User: The target is the 8-oxoguanine DNA glycosylase/AP lyase of Caldiarchaeum subterraneum.

Target sequence: MKTSAVLSKLPLYRDEIRVVVQQFRRNFFDDDRVLEELVYCLCTPQTKALCALTAVEKLFDKGALWQGEISRIESVLRNSGVRFHRTKARHIVDALKMFGDVLAVVRSGRSHVEIRRFLVDVVVGLGMKEASHFLRNIGFDGLAILDRHILRYMAANRIINKVDSPFSPWRYLDYERKFVSHAEKIGLTPAELDLLIWASATGRVLK

Starting binder: EEIFDRNEDPNDSGLVSIDSYMSNPNLNKIGFTDKDLKEYKKKFDKENGGRKLFTDDELEDAYEKFVEDIKKKKQ

Advisor: All structures and effects here are computed predictions, with no experimental confirmation.

User: What do F4L and Y21E do to the binder? F4 grazes target W198, while Y21 rests on target F84 and hydrogen-bonds to T87.

Advisor: Predicted affinity decreases, and the starting design remains the current lead. No reliable pose emerges. Glutamate may be a poor substitute for an aromatic ring against F84.

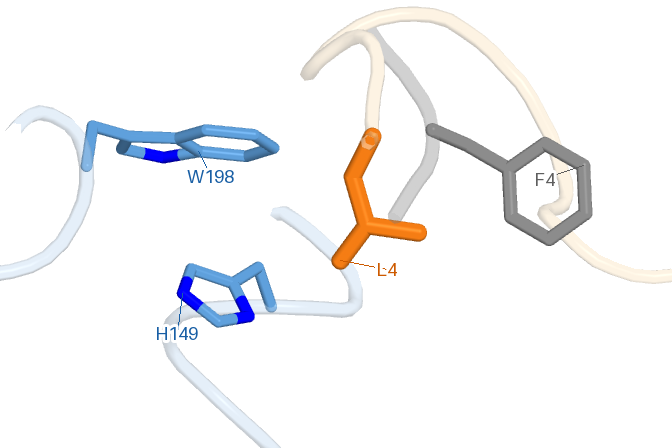
F4L near target H149 and W198, with the old side chain gray, the new one orange and target residues blue. The close-ups each come from a single predicted structure, whose polar contacts are dashed; some don't hold up in repeat predictions, and the text doesn't count them.

User: What about F4M, N7D, D56E and E64D? F4 grazes target W198, N7 hydrogen-bonds to target T44, Q46 and K129, and D56 and E64 form salt bridges with target R83 and R86, respectively.

Advisor: Predicted affinity decreases, with no dependable pose. Both acids keep their charge, so their length may matter, though any of these mutations could be responsible.

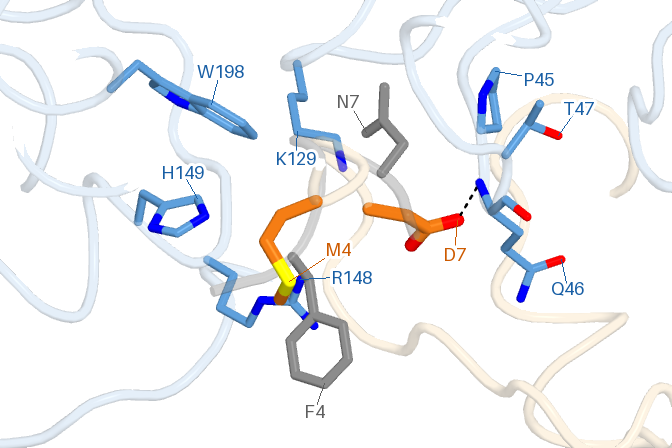
N7D and F4M with target Q46, K129 and W198.

User: And N26L with I30F? N26 hydrogen-bonds to the backbone of target L126, and I30 lies against target V124.

Advisor: Predicted affinity increases, making this the current lead. L26 settles against target F84 and K88, and F30 against target D121, V122 and V124. Added nonpolar contact probably outweighs the lost hydrogen bond.

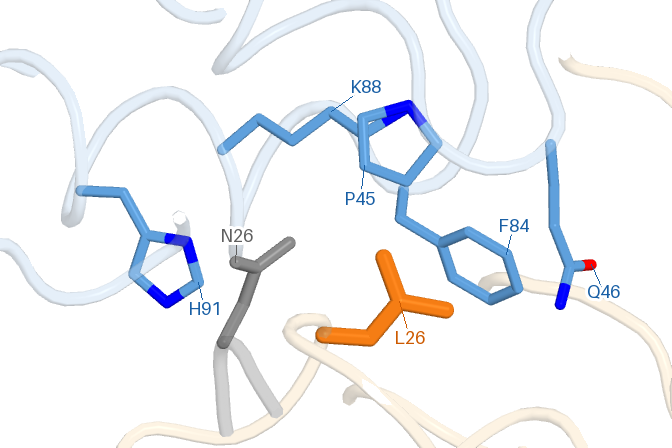
N26L near target F84 and K88, with the old binder overlaid on the new pose.

User: Next are R6L, P10N, D61E and E64T. R6 forms salt bridges with target D147 and D194, P10 touches target R148, and D61 and E64 pair with target R86.

Advisor: Predicted affinity decreases sharply, leaving no trustworthy pose. Removing the charges at 6 and 64 is a plausible cause.

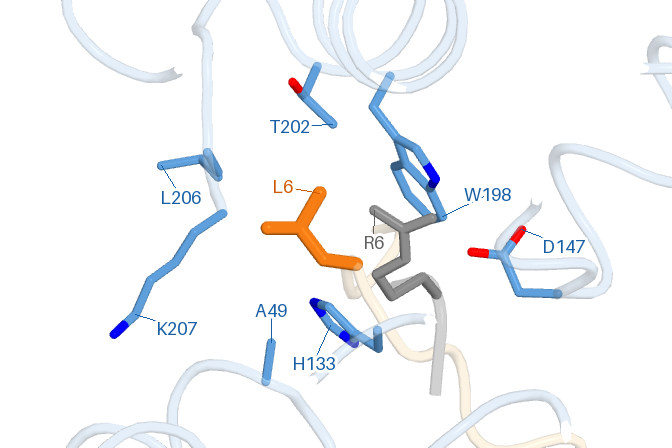
R6L with target H133, D147 and W198.

User: How do L15D and N28W fare? L15 skims target R83, and N28 contacts target V124.

Advisor: They decrease predicted affinity. Neither new residue holds a contact, and binder P10, V16 and P25 lose contacts too, suggesting disturbed loops.

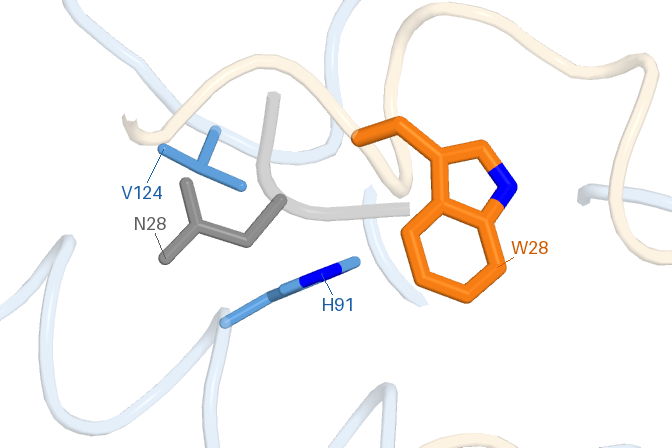
N28W near target H91 and V124.

User: What of N24T and K74R, where neither original residue steadily touches the target?

Advisor: Predicted affinity increases, and both join the current lead. T24 meets target Q46 and binder L59 meets target F84, while R74 stays free. Threonine's branched side chain may help, although its effect is not isolated.

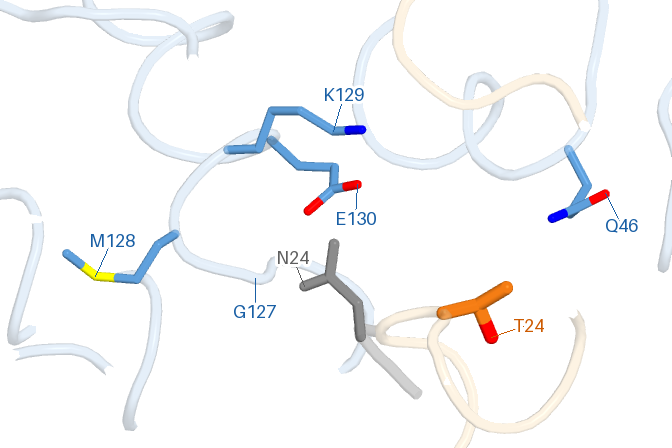
N24T near target Q46 and K129.

User: And F30T alone? In the current lead, F30 no longer holds a steady contact.

Advisor: This increases predicted affinity and is carried forward. T30 only brushes target V124, so contacts don't explain the gain.

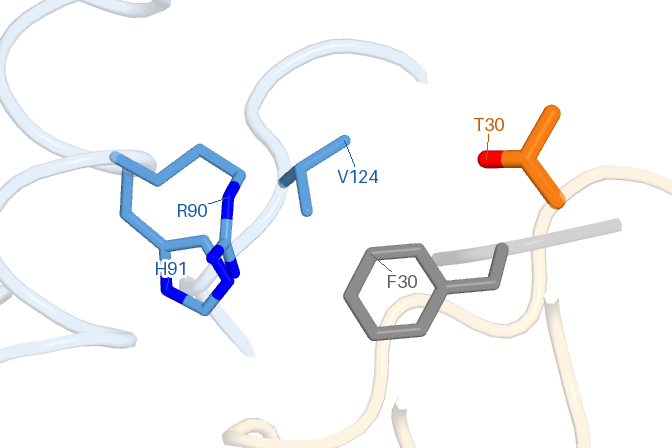
F30T near target R90, H91 and V124.

User: What about E8Q with D56I? E8 has no stable partner, while D56 pairs with target R83 and hydrogen-bonds to the backbone of F84.

Advisor: There is a large decrease in predicted affinity. Q8 gains contacts with target Q46, T47 and K48, but I56 keeps only its packing against F84. Losing the aspartate's polar bonds likely costs more than Q8 supplies.

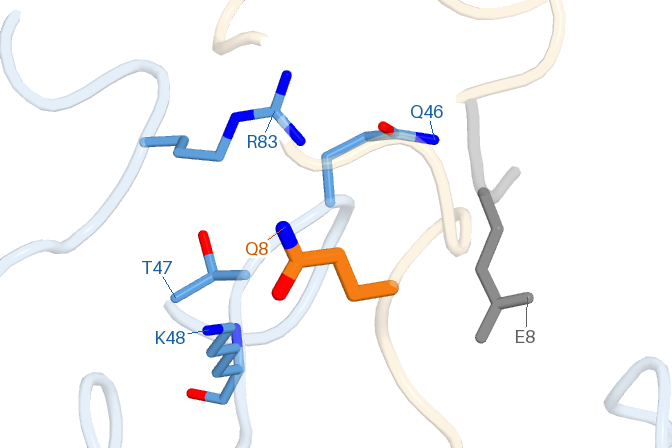
E8Q with target Q46, T47 and K48, the old binder overlaid on the new pose.

User: How about T24G and L26G? T24 touches target Q46, and L26 nestles among target P45, F84, T87 and K88.

Advisor: Predicted affinity decreases steeply. G24 hardly reaches Q46, G26 loses its contacts, and the binder shifts. Glycines remove packing surface and probably loosen the loop.

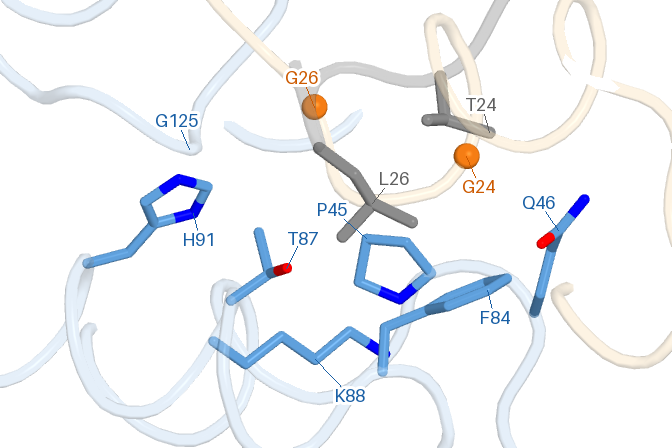
L26G and T24G with target Q46, F84, T87 and K88.

User: And S17A with K41L? Neither S17 nor K41 has a lasting target contact.

Advisor: Predicted affinity decreases greatly. The new residues make no steady contacts either, yet the binder moves and its G14, V16 and P25 lose interactions. The cause may lie in the binder's own shape.

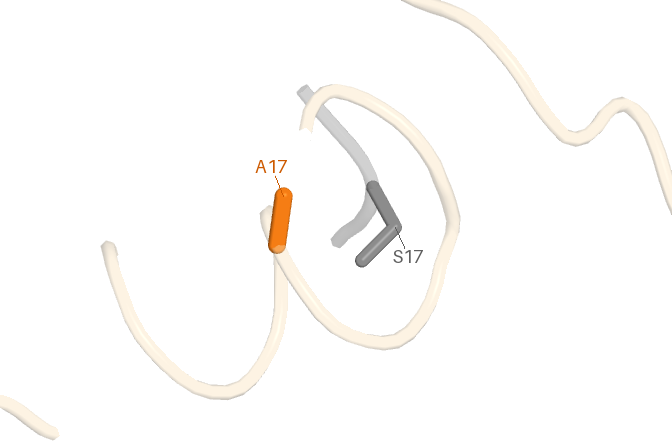
S17A, with no target residue close enough to draw.

User: Consider E1P, R6F, T24S and P25E. E1 is free, R6 touches target D147, T24 touches target Q46, and P25 fits against target P45, G125, L126 and E130.

Advisor: A large decrease in predicted affinity follows. F6 finds target Y40, T44, A49 and H133, but S24 loses Q46, and E25 keeps only P45 and E130. Repulsion between E25 and E130 may contribute.

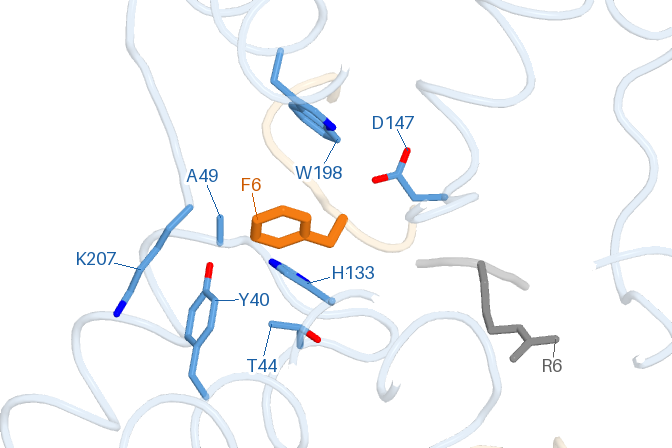
R6F with target Y40, T44, A49 and H133, the old binder overlaid on the new pose.

User: What happens with D9E, V16S, L27V and D36E? Of the originals, only V16 has steady contacts, with target Q46 and F84.

Advisor: Predicted affinity increases, giving a new current lead. S16 hydrogen-bonds to target R83, E9 grazes Q46, and V27 and E36 stay unengaged. A small hydroxyl may suit the arginine, but the credit belongs to the set.

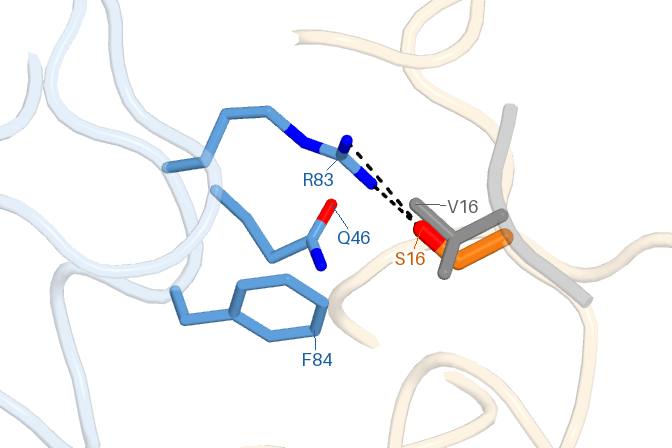
V16S with target Q46, R83 and F84.

User: And R6A with E60Q? R6 pairs with target D147 and D194 and lies against H133, I145 and W198. E60 pairs with target R86 and hydrogen-bonds to T87.

Advisor: Predicted affinity decreases. A6 loses those contacts and the pose shifts, while Q60 keeps hydrogen bonds but loses the salt bridge. Both missing charges could matter.

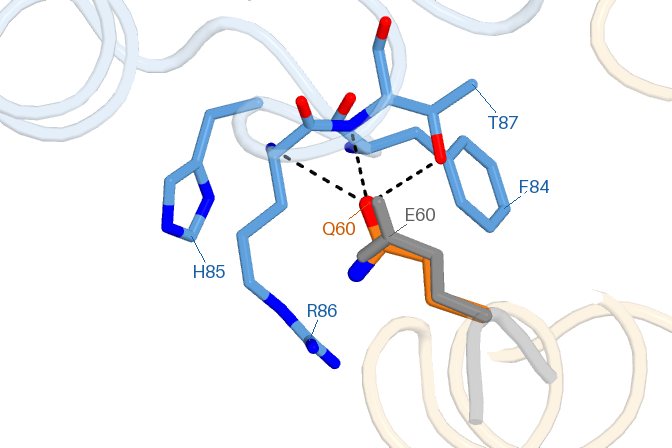
E60Q with target F84, R86 and T87.

User: What does I3V do? I3 lightly touches target T202 and R204.

Advisor: Predicted affinity is essentially unchanged, so the current lead keeps I3. V3 has no steady contact, suggesting that light touch contributes little.

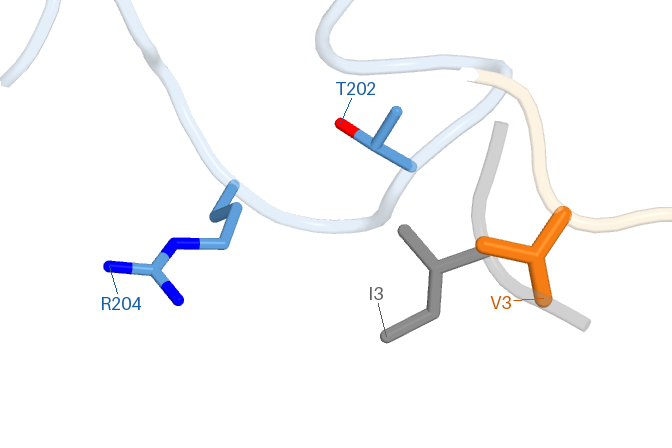
I3V near target T202 and R204.

User: How about I3Q, E8Y, S16Y and D61Y? I3 skims target T202 and R204, E8 skims target Q46, S16 hydrogen-bonds to target R83, and D61 pairs with target R86.

Advisor: Together they decrease predicted affinity. Y8 reaches target K48, and Y16 touches R83 and hydrogen-bonds to Q46, but Q3 and Y61 are unengaged. Binder positions 60 and 61 both lose salt bridges to R86, which may outweigh the additions.

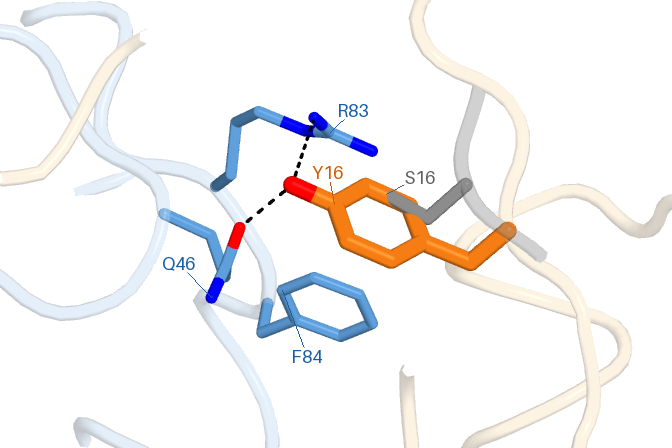
S16Y with target Q46, R83 and F84.

User: What of E9D, L26I, L59K and E64K? E9 grazes target Q46, L26 contacts target F84, T87 and K88, L59 also rests on F84, and E64 pairs with target R86 and R90.

Advisor: Predicted affinity decreases strongly, and no credible pose forms. The new lysines would bring positive charge to an arginine-rich surface, a likely source of repulsion.

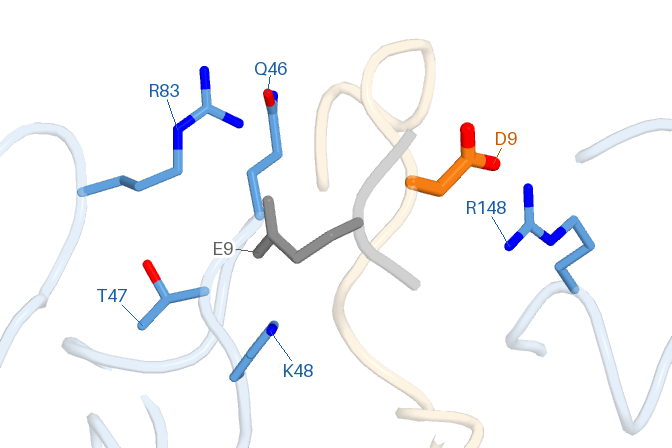
E9D near target Q46, K48 and R83.

User: And L26V with E60Q? L26 sits against target F84, T87 and K88, while E60 pairs with target R86 and hydrogen-bonds to T87.

Advisor: Predicted affinity decreases by a wide margin. The binder shifts, V26 merely brushes target H91, and Q60 retains packing and bonds to the target backbone but no salt bridge. Valine may be too short, with the lost charge adding to the cost.

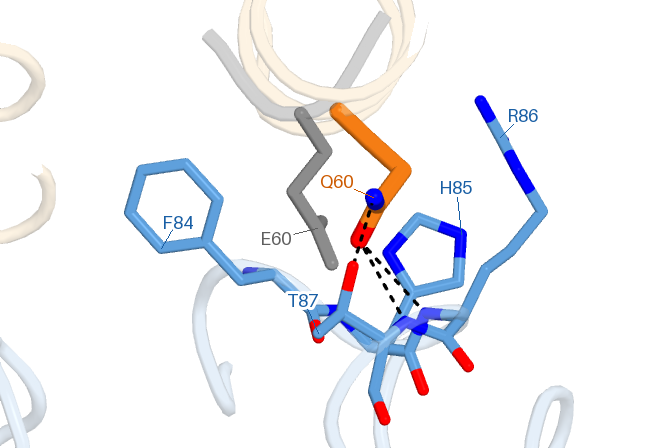
E60Q with target F84, R86 and T87, the old binder overlaid on the new pose.

User: Which design is best overall, and what does this target want?

Advisor: The best carries D9E, V16S, N24T, N26L, L27V, I30T, D36E and K74R. Its predicted affinity is far above the start's, with a confidently modelled interface.

Final binder: EEIFDRNEEPNDSGLSSIDSYMSTPLVNKTGFTDKELKEYKKKFDKENGGRKLFTDDELEDAYEKFVEDIKKKRQ

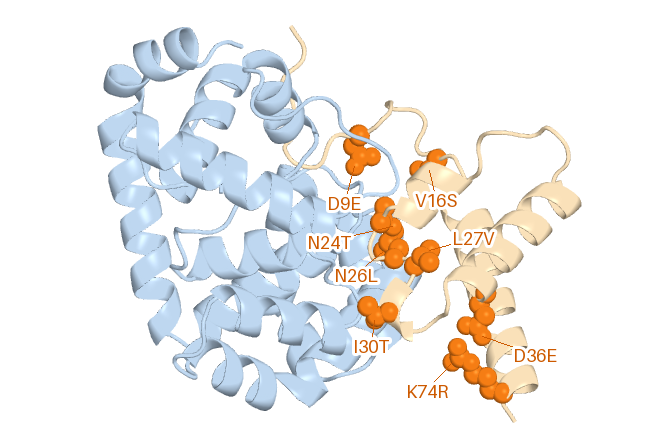
The final complex, with the target pale blue, the binder pale orange and changed side chains as orange spheres.

The predictions favor an acidic face on the binder's third helix: D56 for target R83, and E60, D61 and E64 for target R86, with E64 also reaching R90. They favor binder Y21, L26 and L59 as nonpolar cover for target F84, and binder R6 for target D147 and D194. In the loops, they favor compact side chains: S16 at target R83, T24 at Q46, P25 at P45 and L126, and threonine over phenylalanine at 30.

They disfavor neutralizing or reversing those charges, shortening L26, placing glycines at 24 and 26, or putting an acid beside target E130. Most mutations come in groups, so these individual preferences remain inferences.